# Shaping a nanobody for a glutaredoxin

Picture a phenylalanine, set beside a proline and between two cysteines. That ring was the landmark of the site on our target, a glutaredoxin family protein from Actinomycetes.

Here was the target: MANDEIEFYWRPGCPFCMMLEAQLDATNLPVRKINIWETDGAADRVKAAADGNETVPTVFVGERSLVNPSMTELMDAVRAEAPQLLDN

And here was the starting nanobody: QVQLQESGGGLVQPGGSLRLSCAASGFSSNIVSMSWVRQAPGEGREWVSSILVISGETFYAKSVKGRFTIARDNVKNTLYLLMDSLKSDDTAVYYCAKDTLRRGRGIFSWGQGTQVTVSS

Predicted starting complex, target first:
């Protein structure tokens, strides 16, 4: 379920993906990482969220999609859409 | 608009070497990184190597680390892939690719490719 974890869509060699992944790895947030080159339908889901572009990183928090978010934007979305993912 | 043109592919024996080149024509201030990606017949895309434009930091797929070297000539605006100790598994079409940032979006685009065939 998307509400039980952050879905992080990425591709190999993407510098924006590497930067956001490092920031996510520094947290305790549950993250499911989806390589859009290896998972069927993943690229299409990203395109639907990004106006037809295969833009990564794209992050889903609950029903909300975030295209190339800052960590601040991502944390705001977690607080708003899936606060249960915060370990406190 | 930046155009990418790969060259330097060919037929080479196992254990041999090749140098691939990618000429970038046009101007773009938004390129964040450049990469090599390869695709063998009937297989998905496989990332090979990347270089960050500003820092010069390089990254390699585990399958090519120690054998391949990515380099960029900032004056000529040319990306290179030096491939040593080639194996049959390296046979693929090799694409030069760039990542650009526009309005907070990373846009990945690639060229037409150059064929590398490792065969006796």
């Amino acid at each position: 379920m998307a509400n039980d974890e952050i879905e992080f869509y990425w591709r190999p060699g993407c510098p924006f993906c590497m930067m956001l992944e490092a920031q996510l790895d520094a947290t305790n947030l549950p993250v499911r990482k989806i390589n859009i080159w290896e998972t069927d339908g993943a690229a299409d889901r990203v395109k639907a969220a990004a106006d037809g572009n295969e833009t990564v990183p794209t992050v889903f928090v609950g029903e909300r999609s975030l295209v190339n978010p800052s960590m601040t934007e991502l944390m705001d979305a977690v607080r708003a859409e899936a606060p249960q993912l915060l370990d406190n | 608009q930046v155009q990418l043109q790969e060259s330097g592919g060919g037929l080479v024996q196992p254990g041999g070497s090749l140098r691939l080149s990618c000429a970038a024509s046009g101007f773009s201030s938004n390129i964040v990184s450049m990469s090599w990606v390869r695709q063998a017949p009937g297989e998905g895309r496989e990332w090979v190597s990347s270089i960050l434009v500003i820092s010069g930091e390089t990254f390699y797929a585990k399958s090519v680390k120690g054998r391949f070297t990515i380099a960029r000539d900032n004056v000529k605006n040319t990306l290179y892939l030096l491939m040593d100790s080639l194996k049959s598994d390296d046979t693929a079409v090799y694409y030069c690719a760039k990542d650009t940032l526009r309005r907070g979006r990373g846009i990945f685009s690639w060229g037409q490719g150059t064929q590398v065939t490792v065969s006796s």

Every structure and outcome that follows came from a prediction model, and real binding may differ. Residues were numbered sequentially along each chain, without an antibody scheme. Each mutant was built on the best design so far, the parent, by replacing residues in its binding loops, CDR1, CDR2 and CDR3.

## 1. S33L/G104M

The starting nanobody had no reliable placement on the target, so its contacts were unknown. Leucine replaced S33 in CDR1, and methionine replaced G104 in CDR3. The mutant was predicted to bind more weakly. Its placement was also uncertain, leaving no contacts to explain why.

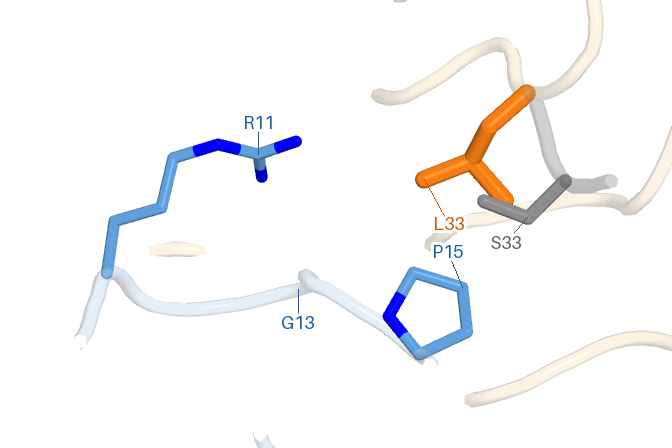
S33L, with the old side chain in gray, the new one in orange, and target residues R11, G13 and P15 in blue. Throughout, dashed lines are the polar contacts of just the one model drawn; the text goes by what most predictions agree on, which may be fewer bonds.

## 2. F59Y/G104E

These replacements added a hydroxyl to F59 in CDR2 and a negative charge to CDR3. Predicted binding was essentially unchanged, and the parent stayed. No dependable pose emerged.

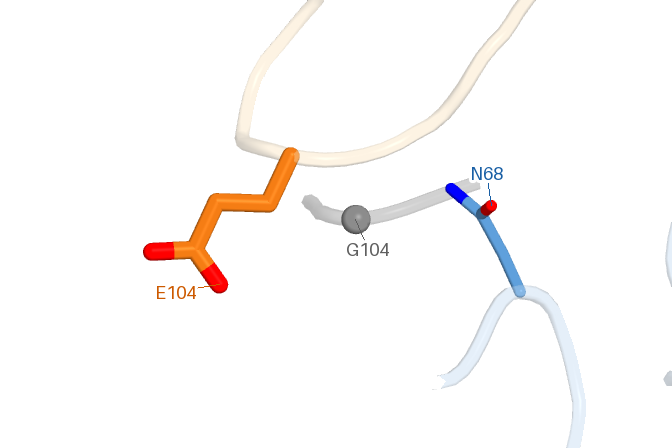
G104E beside the target's N68.

## 3. D99Q/G104Y

Within CDR3, an acid became a neutral amide and a flexible glycine became an aromatic residue. Weaker binding was predicted. With the pose still unresolved, the cause remained open.

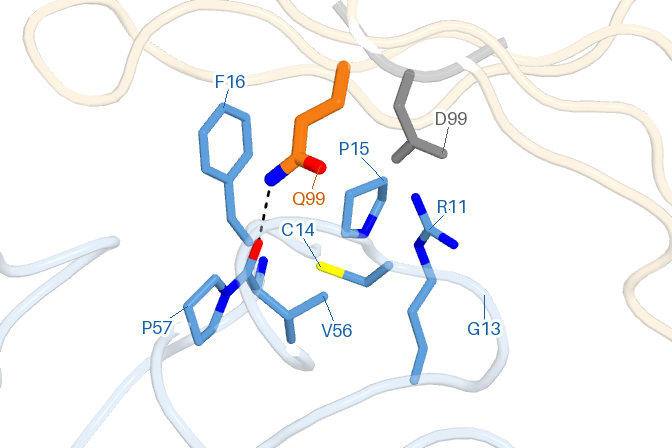
D99Q among target residues including R11, P15 and F16.

## 4. D99Q/T100V/R105Y

Here CDR3 gave up two opposite charges, along with the hydroxyl of T100. This mutant was predicted to bind more weakly, and it offered no trustworthy interface to interpret.

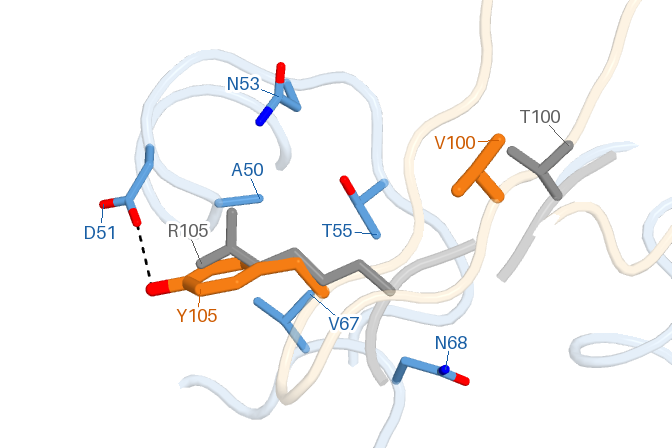
R105Y and T100V, with the target's A50, D51, N53 and V67.

## 5. S33I/D99L/G104H

Branched hydrophobic side chains entered CDR1 and CDR3, and histidine replaced G104. The prediction was for weaker binding. Every mutant lacking D99 had now fallen behind, though always with other replacements and without a settled pose.

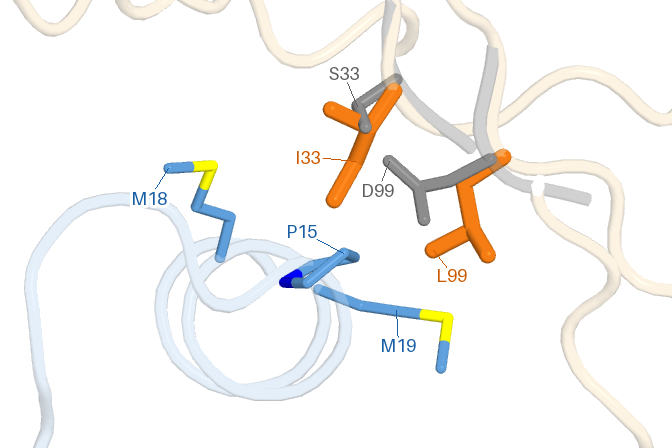
D99L and S33I near the target's P15, M18 and M19, with the old binder laid onto the new pose.

## 6. R105Y/F108M

In CDR3, tyrosine took the place of a charged arginine, and flexible methionine that of a rigid ring. The mutant was expected to bind about as tightly as the parent, which was retained. Where it sat remained unclear.

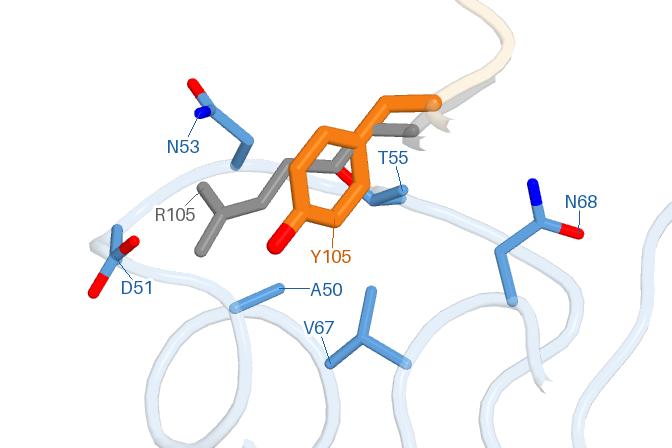
R105Y with target residues including D51, T55 and N68.

## 7. S33T/F108S

The binder's S33 gained a methyl group, while F108 shrank to a small polar serine. Together they were predicted to weaken binding. Lost hydrophobic surface may have mattered, but there was no reliable pose to check that against.

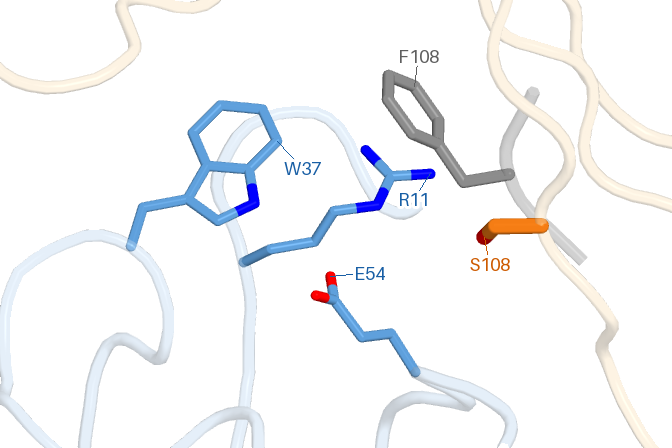
F108S alongside the target's R11, W37 and E54.

## 8. V32I/L52W/G104R

All three loops changed, with slightly more bulk in CDR1, a broad ring in CDR2 and a positive charge in CDR3. The old residues' partners were unknown. This mutant was predicted to bind far more tightly, and it became the parent.

Now we had an interface to look at. The binder's I32 rested against target P15 and F16, and its W52 covered target P15, M18 and M19. Its R104 formed a salt bridge with target E73 and used its backbone to hydrogen-bond to target N68. Covering a hydrophobic patch while pairing charges nearby plausibly fixed the orientation, although no single replacement could take the credit.

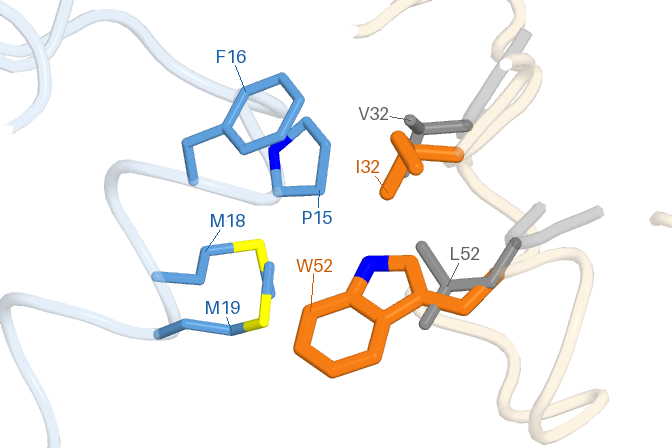
V32I and L52W with the target's P15, F16, M18 and M19.

## 9. I32M/G106Q/F108E

In the parent, I32 lay against target P15 and F16, G106 grazed target F16, T55 and N68, and F108 leaned on target R11. With all three replaced, the nanobody was predicted to bind more weakly.

Yet its contacts looked attractive. M32 kept the same partners, Q106 met target C14, P15 and F16 with a hydrogen bond to the F16 backbone, and E108 added a salt bridge to target R11. Elsewhere, binder W110 reached target W37, while binder S33 left target P15. Perhaps stripping water from the new polar groups cost more than their bonds repaid.

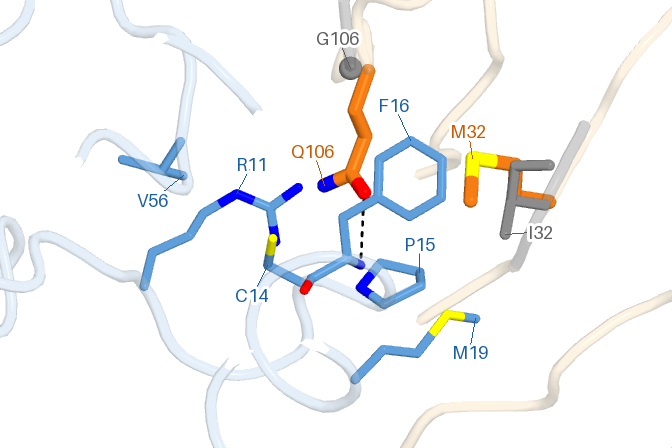
G106Q and I32M amid target residues including C14, P15 and F16.

## 10. S50T/R105K

The parent's S50, in CDR2, only brushed target G13. Its R105 formed a salt bridge with target D51 and a hydrogen bond to the backbone of target A50. Both replacements were conservative, and the mutant was predicted to bind more weakly.

T50 gained nothing, and K105 lost both bonds, merely skimming target N53 and N68. Binder R45 picked up a salt bridge with target E54, but binder W52 lost target M19. Lysine may have been unable to reproduce the contacts of arginine's broad, flat tip.

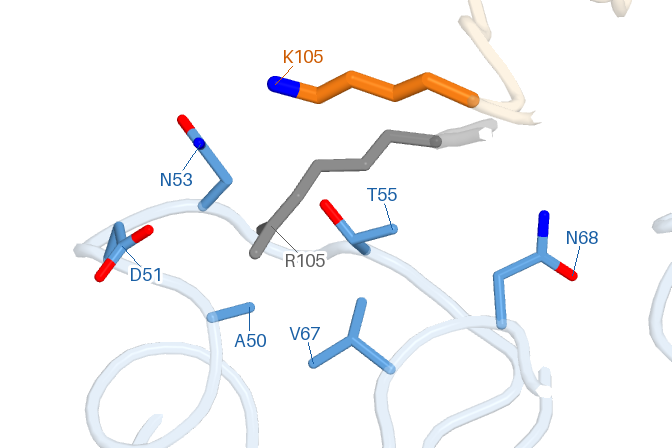
R105K with the target's A50, D51, N53 and N68.

## 11. R105N/F108D

Short polar side chains replaced the parent's R105, which had held target A50 and D51, and its F108, which had lain along target R11. Far weaker binding was predicted, and the pose became unreliable. Removing two large side chains probably left CDR3 too little contact surface.

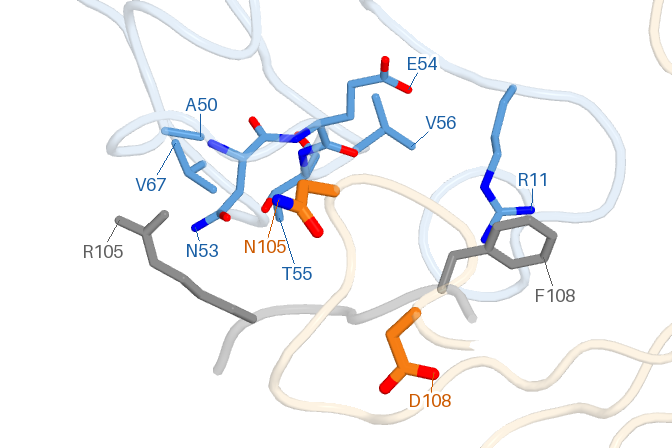
R105N and F108D laid onto the parent's pose, near target R11, A50 and E54.

## 12. W52I/D99W/F108Y

The parent's W52 covered target P15, M18 and M19. Its D99 touched target P15 and formed a salt bridge with target R11, which its F108 also contacted. This mutant was predicted to bind far more weakly, and no credible placement survived. Shrinking the hydrophobic cover and losing the charge pair were both plausible causes, but neither was isolated.

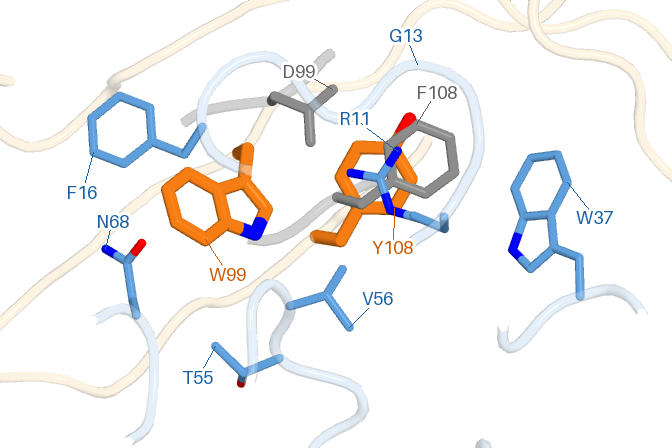
D99W and F108Y among target residues including R11, F16 and W37.

## 13. R105F/G106T/F108L

These CDR3 replacements involved R105, bonded to target A50 and D51, G106, just within reach of target F16, T55 and N68, and F108, against target R11. The prediction was for tighter binding, making this the new parent.

Binder F105 settled against target T55, T106 against target F16, and L108 against target R11. The framework's W110 also gained contact with target W37. So the salt bridge to D51 was dispensable in this combination, possibly because closer nonpolar packing compensated.

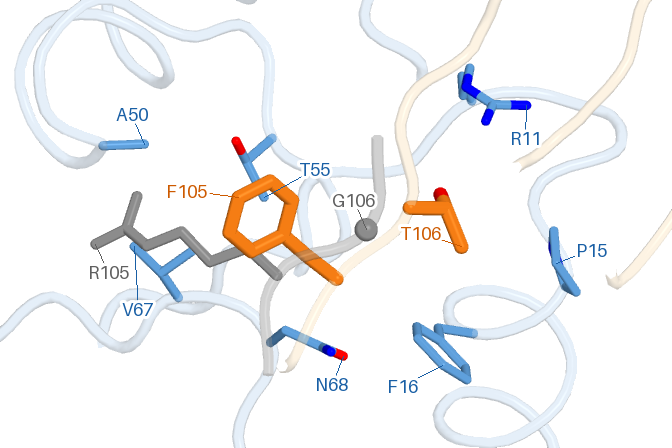
R105F and G106T with the target's F16, A50, T55 and V67.

## 14. S35Y/F59Y

Tyrosines replaced S35 in CDR1, which scarcely reached target G13, and F59 in CDR2, which rested on target M18. The mutant was predicted to bind more weakly.

Y59 kept its partner. Y35 pressed against target G13 and hydrogen-bonded to target R11 and the backbones of G13 and C14. However, binder I32 lost target P15, and binder W52 lost target M19. The bulky Y35 may have pried the loops off the hydrophobic patch.

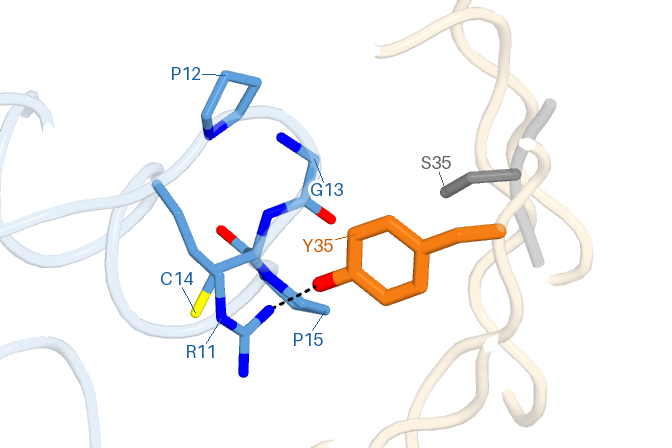
S35Y beside the target's R11, G13 and C14.

## 15. R104K/T106R/L108R

The parent's R104 engaged target N68 and E73, its T106 touched target F16, and its L108 touched target R11. With lysine and two arginines in their places, binding was predicted to be far weaker, and the pose lost its definition. Crowding at target F16, repulsion from target R11 or a poorer grip on target E73 could each have contributed.

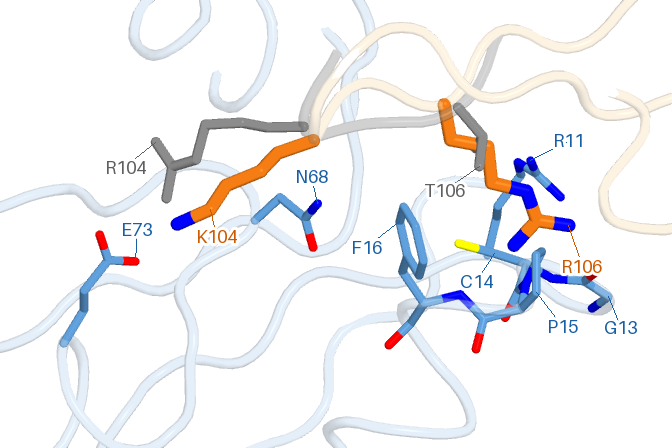
T106R and R104K laid onto the parent's pose, with target F16, N68 and E73.

## 16. D99I/R104M/T106W

Hydrophobic residues replaced D99 and R104, the binder's salt-bridge partners for target R11 and E73, and tryptophan replaced T106 beside target F16. This mutant was predicted to bind far more weakly and could not be placed reliably. It probably suffered from losing both charge pairs, and the large ring may not have fitted.

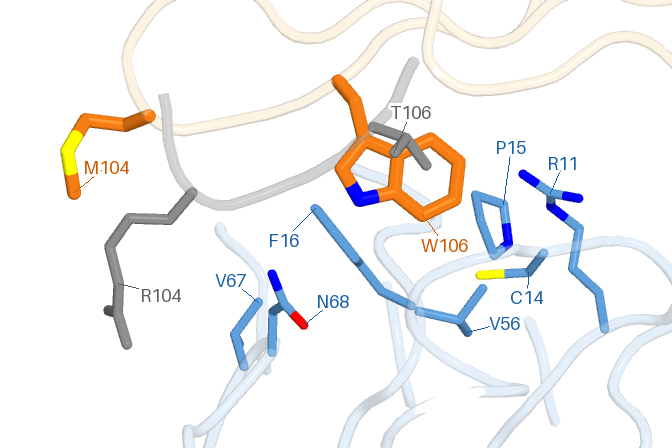
T106W and R104M laid onto the parent's pose, near target F16, V56 and N68.

## 17. R103G/I107E

Neither R103 nor I107, both in CDR3, kept a consistent contact with the target. With glycine and glutamate there, the nanobody was predicted to bind more tightly, and both replacements were kept. The new residues found no lasting partners either, so their contacts did not explain the gain. A shift in loop shape or overall charge was one possibility.

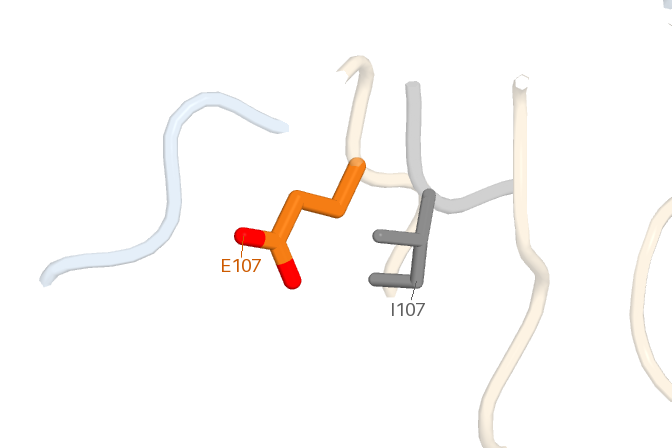
I107E, with no target residue close enough to be drawn.

## What this target wanted from a binder

That last mutant was the best overall. It carried V32I/L52W/R103G/R105F/G106T/I107E/F108L together with G104R, and was predicted to bind far more tightly than the start, with moderate confidence in its interface.

Its sequence was: QVQLQESGGGLVQPGGSLRLSCAASGFSSNIISMSWVRQAPGEGREWVSSIWVISGETFYAKSVKGRFTIARDNVKNTLYLLMDSLKSDDTAVYYCAKDTLRGRFTELSWGQGTQVTVSS

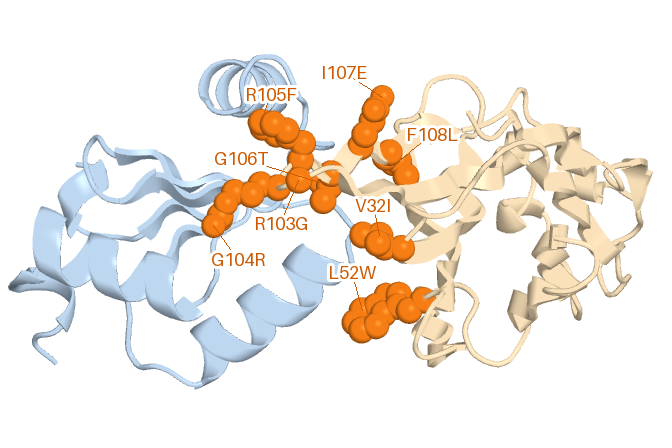
The whole final complex, with the target in pale blue, the binder in pale orange, and side chains that differ from the start as orange spheres.

The predictions favored a hydrophobic cover over the target's P15, F16, M18 and M19. The binder supplied it through aliphatic I32 and L101, aromatic W52 and F59, and small S33 and T106, the last also hydrogen-bonding with target T55 and V56. Its framework residues V37, R45, W47 and W110 gathered around the target's W37.

They also favored two charge pairs: an acid at binder position 99 for target R11, and an arginine at 104 for target E73 and the backbones of V67 and N68. Phenylalanine suited binder position 105, ending against target A50, D51, N53 and V67, and leucine suited 108, alongside target R11.

Because replacements came in groups, the warnings were tentative. The predictions went against mutants that removed those charge pairs, shrank the binder's W52, put large side chains at its positions 35 or 106, or placed a charge at 108. Extra hydrogen bonds brought no predicted gain when existing packing was lost along the way.